Researcher: The target is an FCD domain-containing protein from Gammaproteobacteria, possibly a single domain of it: GEVAFAAVRVDELLLARANMEAMLVSLAIARGGDEWEADVLAKAHLLSKLEACDASEKMLDEWDLRHQAFHTAIVAGCGSYYLLQMRERLFDLAARYRFIWLRRT

The starting design is a 75-residue minibinder: MKKKFEEIFKNFRGGSPSEGVRALLEATKQFLELEESADPDDPEEMKEAYEKSKELLAILYSIIKYLIKANKKKK

Computed backbone of the complex, before any changes:
Amino acid sequence: GEVAFAAVRVDELLLARANMEAMLVSLAIARGGDEWEADVLAKAHLLSKLEACDASEKMLDEWDLRHQAFHTAIVAGCGSYYLLQMRERLFDLAARYRFIWLRRT
Amino acid sequence: MKKKFEEIFKNFRGGSPSEGVRALLEATKQFLELEESADPDDPEEMKEAYEKSKELLAILYSIIKYLIKANKKKK
């Protein structure tokens, strides 16, 4: 039914996101220069300095911010505006399905 | 699942570029699965997911460093 159909689409979306992300990272490694690499390392460093903490809203928000900055910095080196737009659309779609799926199960 | 990506990292160290790409794909899949598994309304699940995500991201960072090094050696 609809639940089984939605579950299949969530699985396919996860597969698409994983392959897209890996492809974008591979392109960034091939095309990125020293400044791209430095930015990636800076964002990784900042994320690694985030201490384990309580589950406070402030700490979860800070984690999310640094986590997103790290991933964004990595894929930014891929050299393709359109591929980055497609990645953003898949991210937005996944966020919508995650919200719906978690609340219905 | 967290022990699976640790195994990937161990097997990757010093591996070929193709092994590095496979490790990257698998680690990315596990990261996305982890991100989607935690109930956003359960602070303790979110805290645990963040801790595991930090460990996974450290592994991804290490894989990326290896791949950058390998790409430079390809000329």

Where does it sit?

Modeller: Its second and third helices lie across a mostly helical target surface, including nonpolar V25, I29, L47 and F70 and histidines H67 and H71. The binder's connecting loop reaches target R98 and R103. All structures and outcomes here are predictions, not measurements.

Researcher: Binder I68 rests against target I29, W36 and E37. What does I68Y do to affinity?

Modeller: It leaves predicted affinity about level. Tyrosine keeps those neighbours and hydrogen-bonds to target G33's backbone, while binder K72 switches its salt bridge from target E37 to D34. The starting sequence remains the working design.

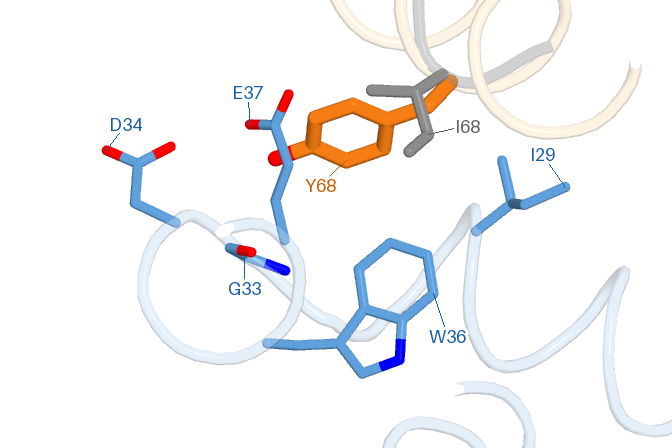
Binder I68Y beside target I29, G33, W36 and E37, with the old side chain gray, the new orange and target residues blue. Dashes in these pictures mark polar contacts in a single prediction; only those that persist from model to model count as bonds in the text.

Researcher: Binder L24 touches target V25, and E35 makes a backbone hydrogen bond with target R98. Characterise L24K with E35R.

Modeller: Predicted binding is impaired, with no reliable placement. Lysine may suit the nonpolar valine poorly, or arginine may repel nearby target R17. Neither is kept.

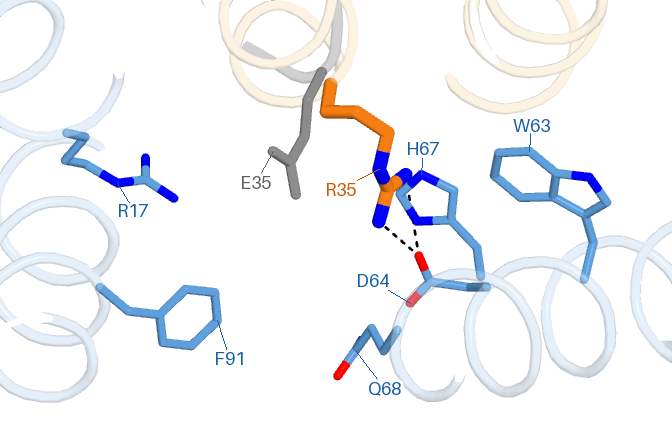
E35R near target R17, W63 and D64.

Researcher: Binder E36 pairs with target R17 and touches L14 and R98. Does E36L help, or is it a liability?

Modeller: Neither; it's predicted neutral and isn't adopted. Leucine retains only target R98, but binder E35 takes over the salt bridge to target R17, probably compensating.

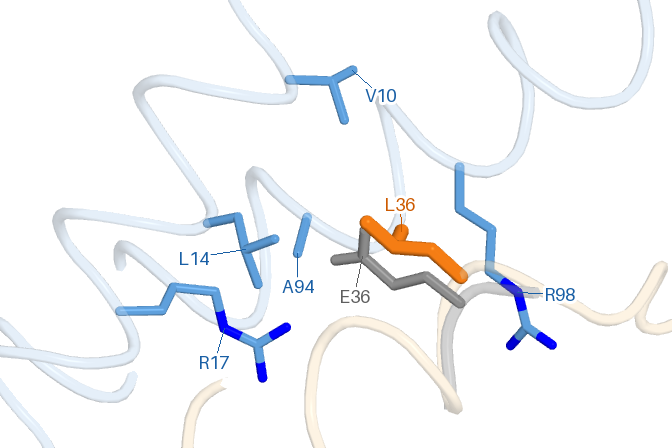
E36L near target L14, R17 and R98.

Researcher: Binder L24 and I64 both contact target V25, and I64 also meets target I74. Label L24Y with I64K as gain, loss or neutral.

Modeller: A predicted loss, with no dependable pose. Burying lysine's charge could be costly, as could tyrosine's bulk. The working design stands.

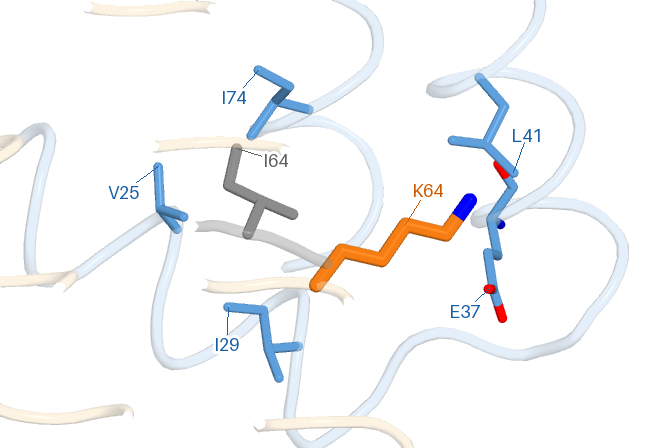
I64K, overlaid on the earlier design's pose, near target V25, I29 and I74.

Researcher: Binder L25 covers target A18, N19 and A22, while F31 faces target H67 and H71. Assume L25R and F31Y are introduced. Is binding predicted to drop?

Modeller: No, it's predicted to rise, and both enter the working design. Arginine touches only target A22. Tyrosine keeps both histidine contacts and hydrogen-bonds to target H67. A ring with a hydroxyl plausibly suits histidines, though either mutation could contribute.

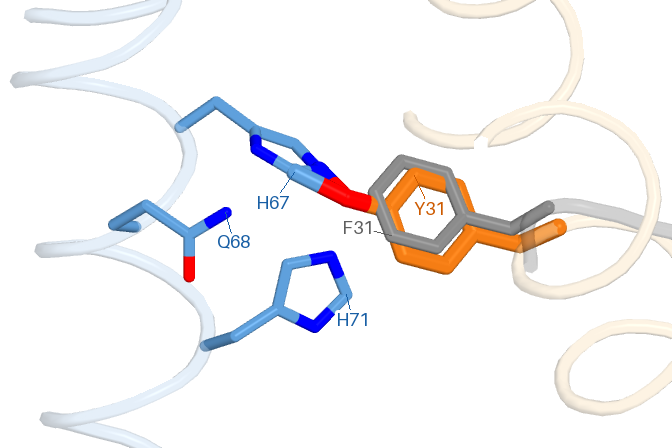
F31Y beside target H67, Q68 and H71.

Researcher: Binder E35 now pairs with target R17, and L67 touches target I29. What do E35Q and L67I do?

Modeller: They reduce predicted affinity and leave the pose uncertain, so both are dropped. Glutamine removes a charge and isoleucine moves a branch, but their effects can't be separated.

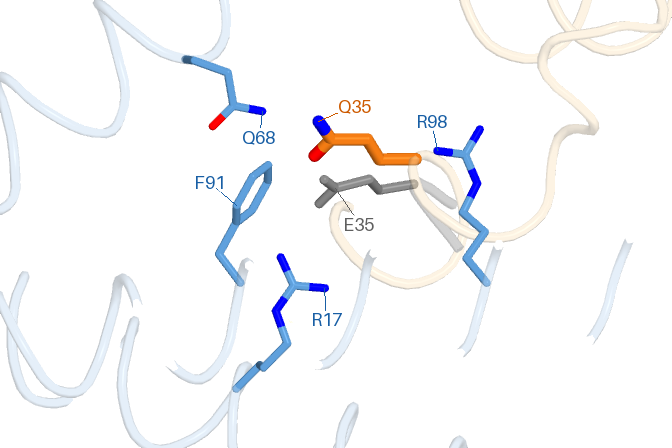
E35Q near target R17, F91 and R98.

Researcher: Binder Y31 hydrogen-bonds to target H67 and touches H71; binder E33 contacts target L14. Characterise Y31F with E33D.

Modeller: Impaired binding is predicted, without a trustworthy pose, so neither stays. Losing the hydroxyl may matter, but aspartate is also shorter than glutamate and less favorable in helices.

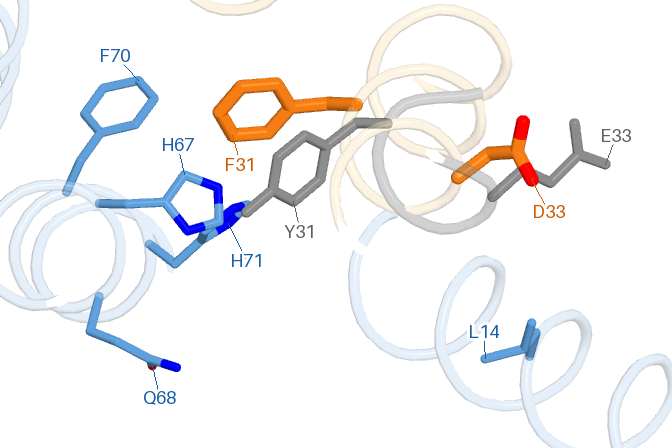
Y31F and E33D with target L14, H67 and H71.

Researcher: Binder K54 lies against target W63, and N71 hydrogen-bonds to target I29's backbone. Are K54I and N71W an improvement or a liability?

Modeller: A large predicted liability, with no credible placement. Two polar side chains become hydrophobic, and tryptophan may not fit where asparagine bonded. Both are discarded.

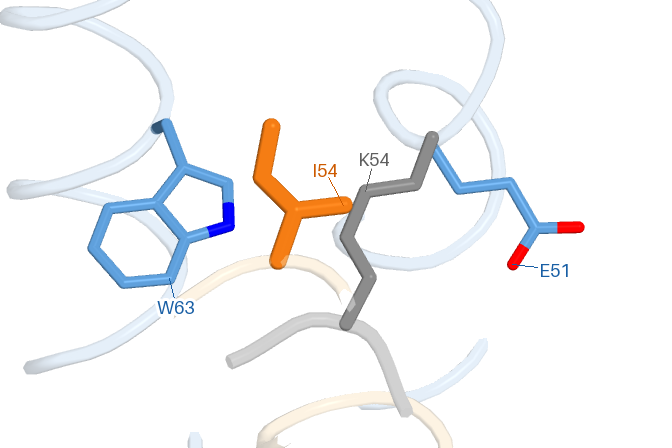
K54I near target E51 and W63.

Researcher: Binder T28 touches target E21, and L32 meets target R17 and A18. How would you label T28Y with L32F?

Modeller: A large predicted gain; both join the working design. Tyrosine spans target A18, E21 and V25, while phenylalanine adds target L14, E21 and F91. Together the rings probably fill space that smaller side chains left open.

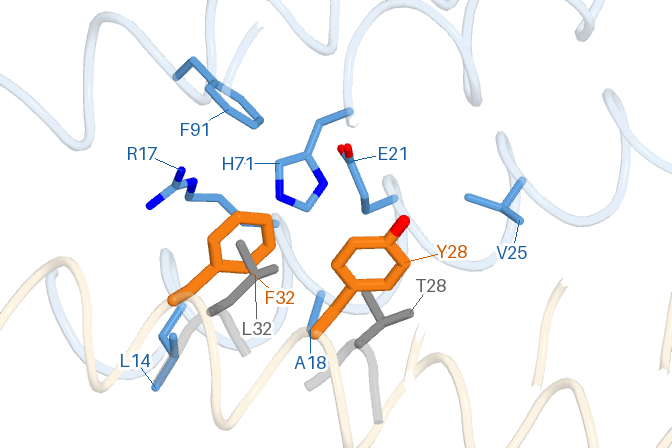
T28Y and L32F among target L14, R17, A18, E21, V25 and F91.

Researcher: Binder N71 touches target I29 and bonds to its backbone. With N71K, is binding predicted to drop?

Modeller: Yes, it's predicted to drop, so asparagine stays. Lysine keeps that bond, adds one to target G32's backbone and touches A30. These contacts don't explain the decline.

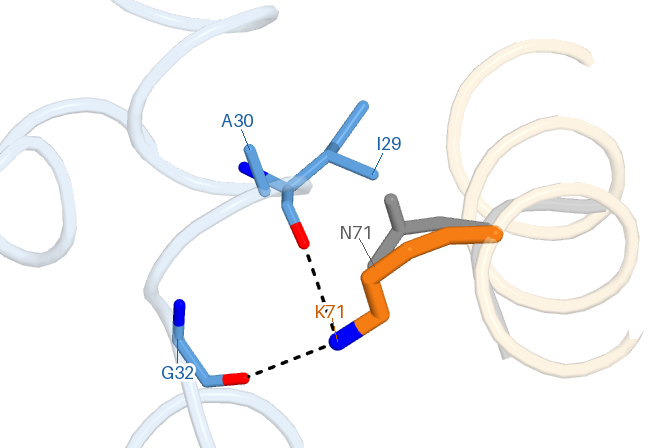
N71K beside target I29, A30 and G32.

Researcher: Binder K29 touches target L14 and L15. Binder Y50 contacts target L60, W63 and H67 and hydrogen-bonds to D64. What do K29L and Y50V do?

Modeller: Predicted affinity barely moves, and the working design stands. Leucine meets target L14 and A18; valine retains only target W63. Either tyrosine's wider reach is dispensable or leucine compensates.

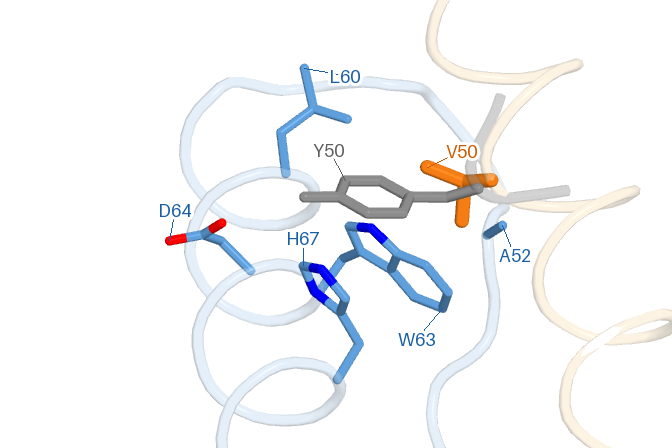
Y50V near target L60, W63, D64 and H67.

Researcher: Binder S37 grazes target L102, and L57 nestles against target L47, H67 and F70. Characterise S37K with L57D.

Modeller: Predicted binding is impaired; neither is retained. Lysine finds no lasting partner. Aspartate bonds to target H67 and H71 but loses F70, and those bonds may not repay burying a charge.

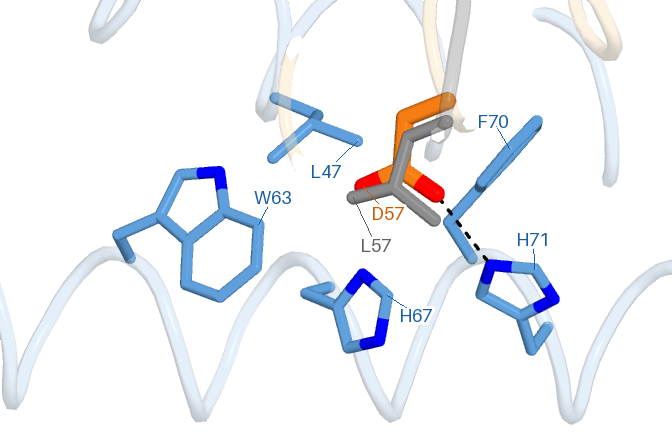
L57D among target L47, H67, F70 and H71.

Researcher: Binder Y28 spans target A18, E21 and V25. Does Y28F help or hurt?

Modeller: Neither, in the predictions, so tyrosine stays. Phenylalanine keeps those contacts and adds target A22, H71 and I74. The ring apparently matters more here than the hydroxyl.

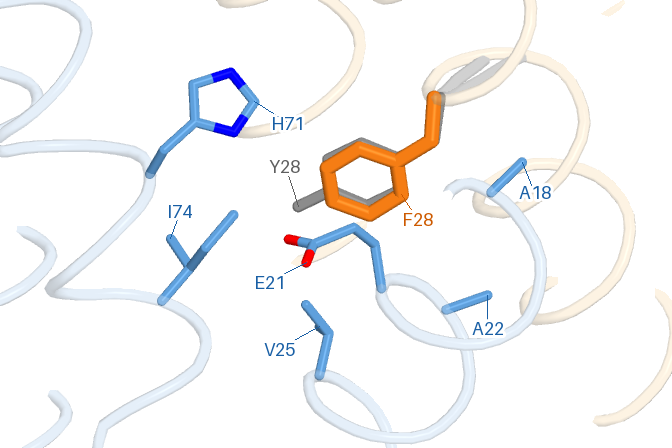
Y28F among target A18, E21, V25, H71 and I74.

Researcher: Binder L60 brushes target H71, and Y61 covers target L41, A44 and F70. Gain, loss or neutral for L60M with Y61H?

Modeller: A large predicted loss, and both are dropped. Methionine makes no consistent contact, and histidine keeps only target A44. The smaller, more polar ring probably covers this hydrophobic patch poorly.

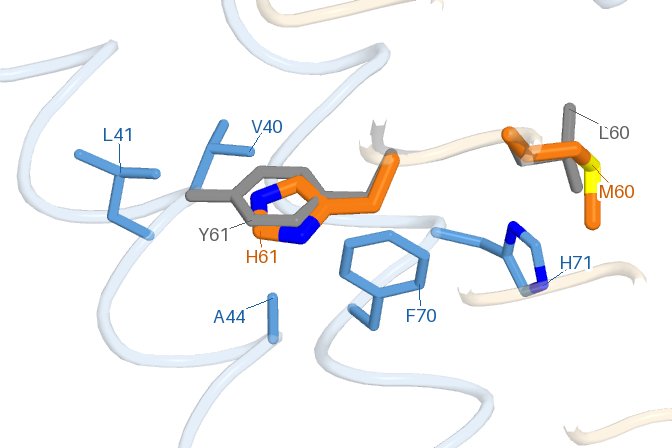
L60M and Y61H near target L41, A44, F70 and H71.

Researcher: Binder E35 has a salt bridge with target R17 and a backbone bond with R98. Assuming E35V, is binding predicted to fall?

Modeller: No, it's predicted to rise, and valine enters the working design. The backbone bond survives, binder E36 gains one to target R98, and Y31 regains its bond to target H67. Subtle repositioning may explain this. The salt bridge appears dispensable, so its loss alone is unlikely to explain the earlier E35Q and E35R results.

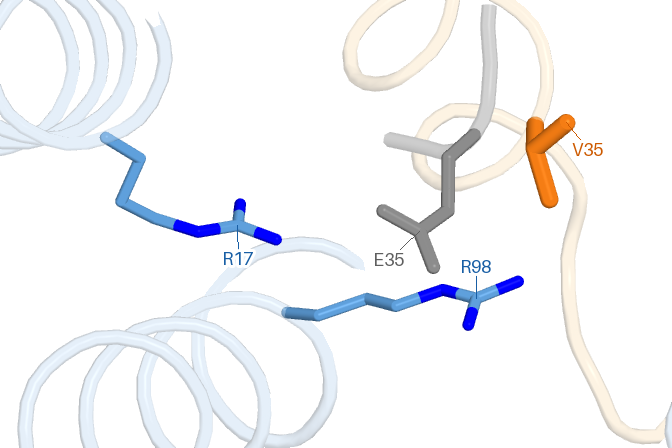
E35V beside target R17 and R98.

Researcher: Binder A38 makes a backbone bond with target R98, and Y61 covers target V40, L41, A44 and F70. What do A38T and Y61F do?

Modeller: They lower predicted affinity and aren't kept. Threonine preserves the bond, but phenylalanine loses target V40, and binder Y31 loses a hydrogen bond to target H71. Either mutation might nudge the binder out of position.

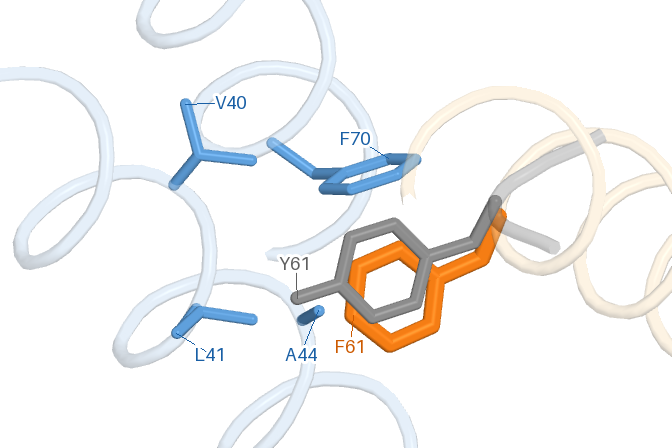
Y61F near target V40, L41, A44 and F70.

Researcher: Binder V21 only skims target A22 and S26. Characterise V21I.

Modeller: Predicted binding is essentially unchanged, so valine stays. Isoleucine settles against target S26, probably too peripheral a contact to matter.

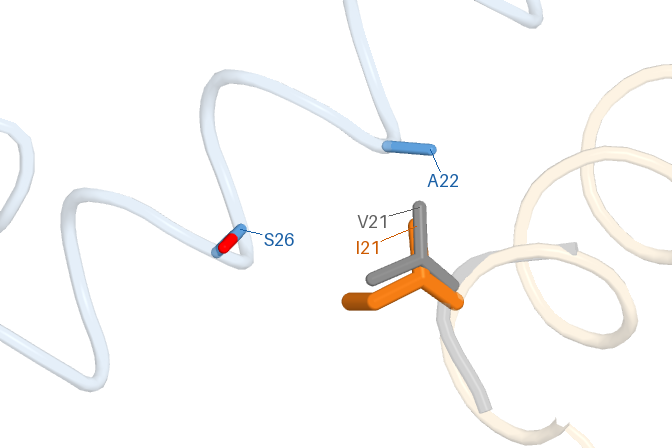
V21I beside target A22 and S26.

Researcher: Binder L57 contacts target L47, H67 and F70, and I64 meets target V25 and I74. Is L57D with I64V an improvement or a liability?

Modeller: A large predicted liability; neither is kept. The binder shifts, and valine touches target V40 instead. Aspartate contacts target L47 and F70 and again bonds to both histidines. Both candidates carrying L57D decline, suggesting charge fits poorly there, though neither isolates it.

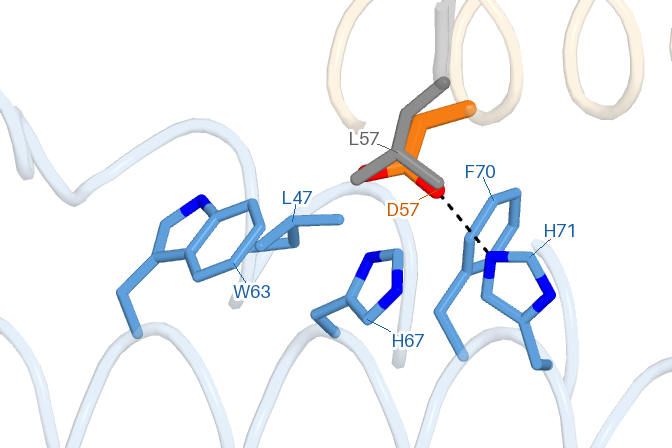
L57D with target L47, W63, H67, F70 and H71.

Researcher: Binder E33 touches target L14, and Y50 engages target L60, W63, D64 and H67. Label E33L with Y50E.

Modeller: A large predicted loss, so neither is adopted. Leucine still touches target L14, but glutamate has no stable contact. Since valine was tolerated at binder position 50 alongside K29L, repulsion from target D64 is a likelier cause than losing the ring alone.

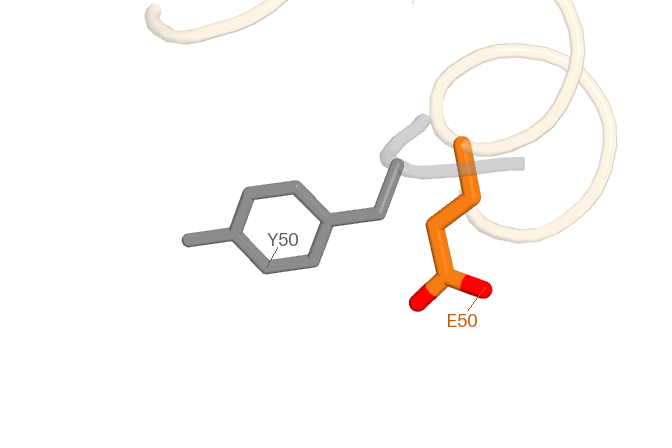
Y50E with the old binder overlaid on the new pose, where no target residue is close enough to draw.

Researcher: Which design comes out best overall?

Modeller: The one carrying L25R, T28Y, F31Y, L32F and E35V. It has a confidently modelled interface and far better predicted binding than the start: MKKKFEEIFKNFRGGSPSEGVRALREAYKQYFELVESADPDDPEEMKEAYEKSKELLAILYSIIKYLIKANKKKK

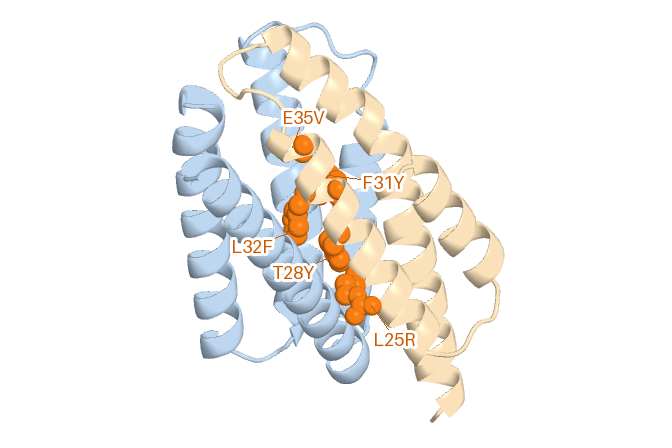
The final complex, with target pale blue, binder pale orange and side chains that differ from the start as orange spheres.

Researcher: What does this target want from a binder?

Modeller: The predictions favor aromatic rings on the binder's second helix: tyrosine or phenylalanine at 28 over target A18 and V25, phenylalanine at 32 reaching target F91, and tyrosine at 31 bonding to target H67 and H71. They prefer valine to glutamate at binder 35, with backbone bonds to target R98 around it.

On the binder's third helix, they favor keeping L57 and I64 against nonpolar target residues, Y61 over target L41, A44 and F70, and N71 beside target I29's backbone. They argue against charge at binder 24, 50, 57 or 64, and against smaller side chains at 61 or 64, although that evidence comes from paired mutations. Extra hydrogen bonds alone don't ensure better predicted binding.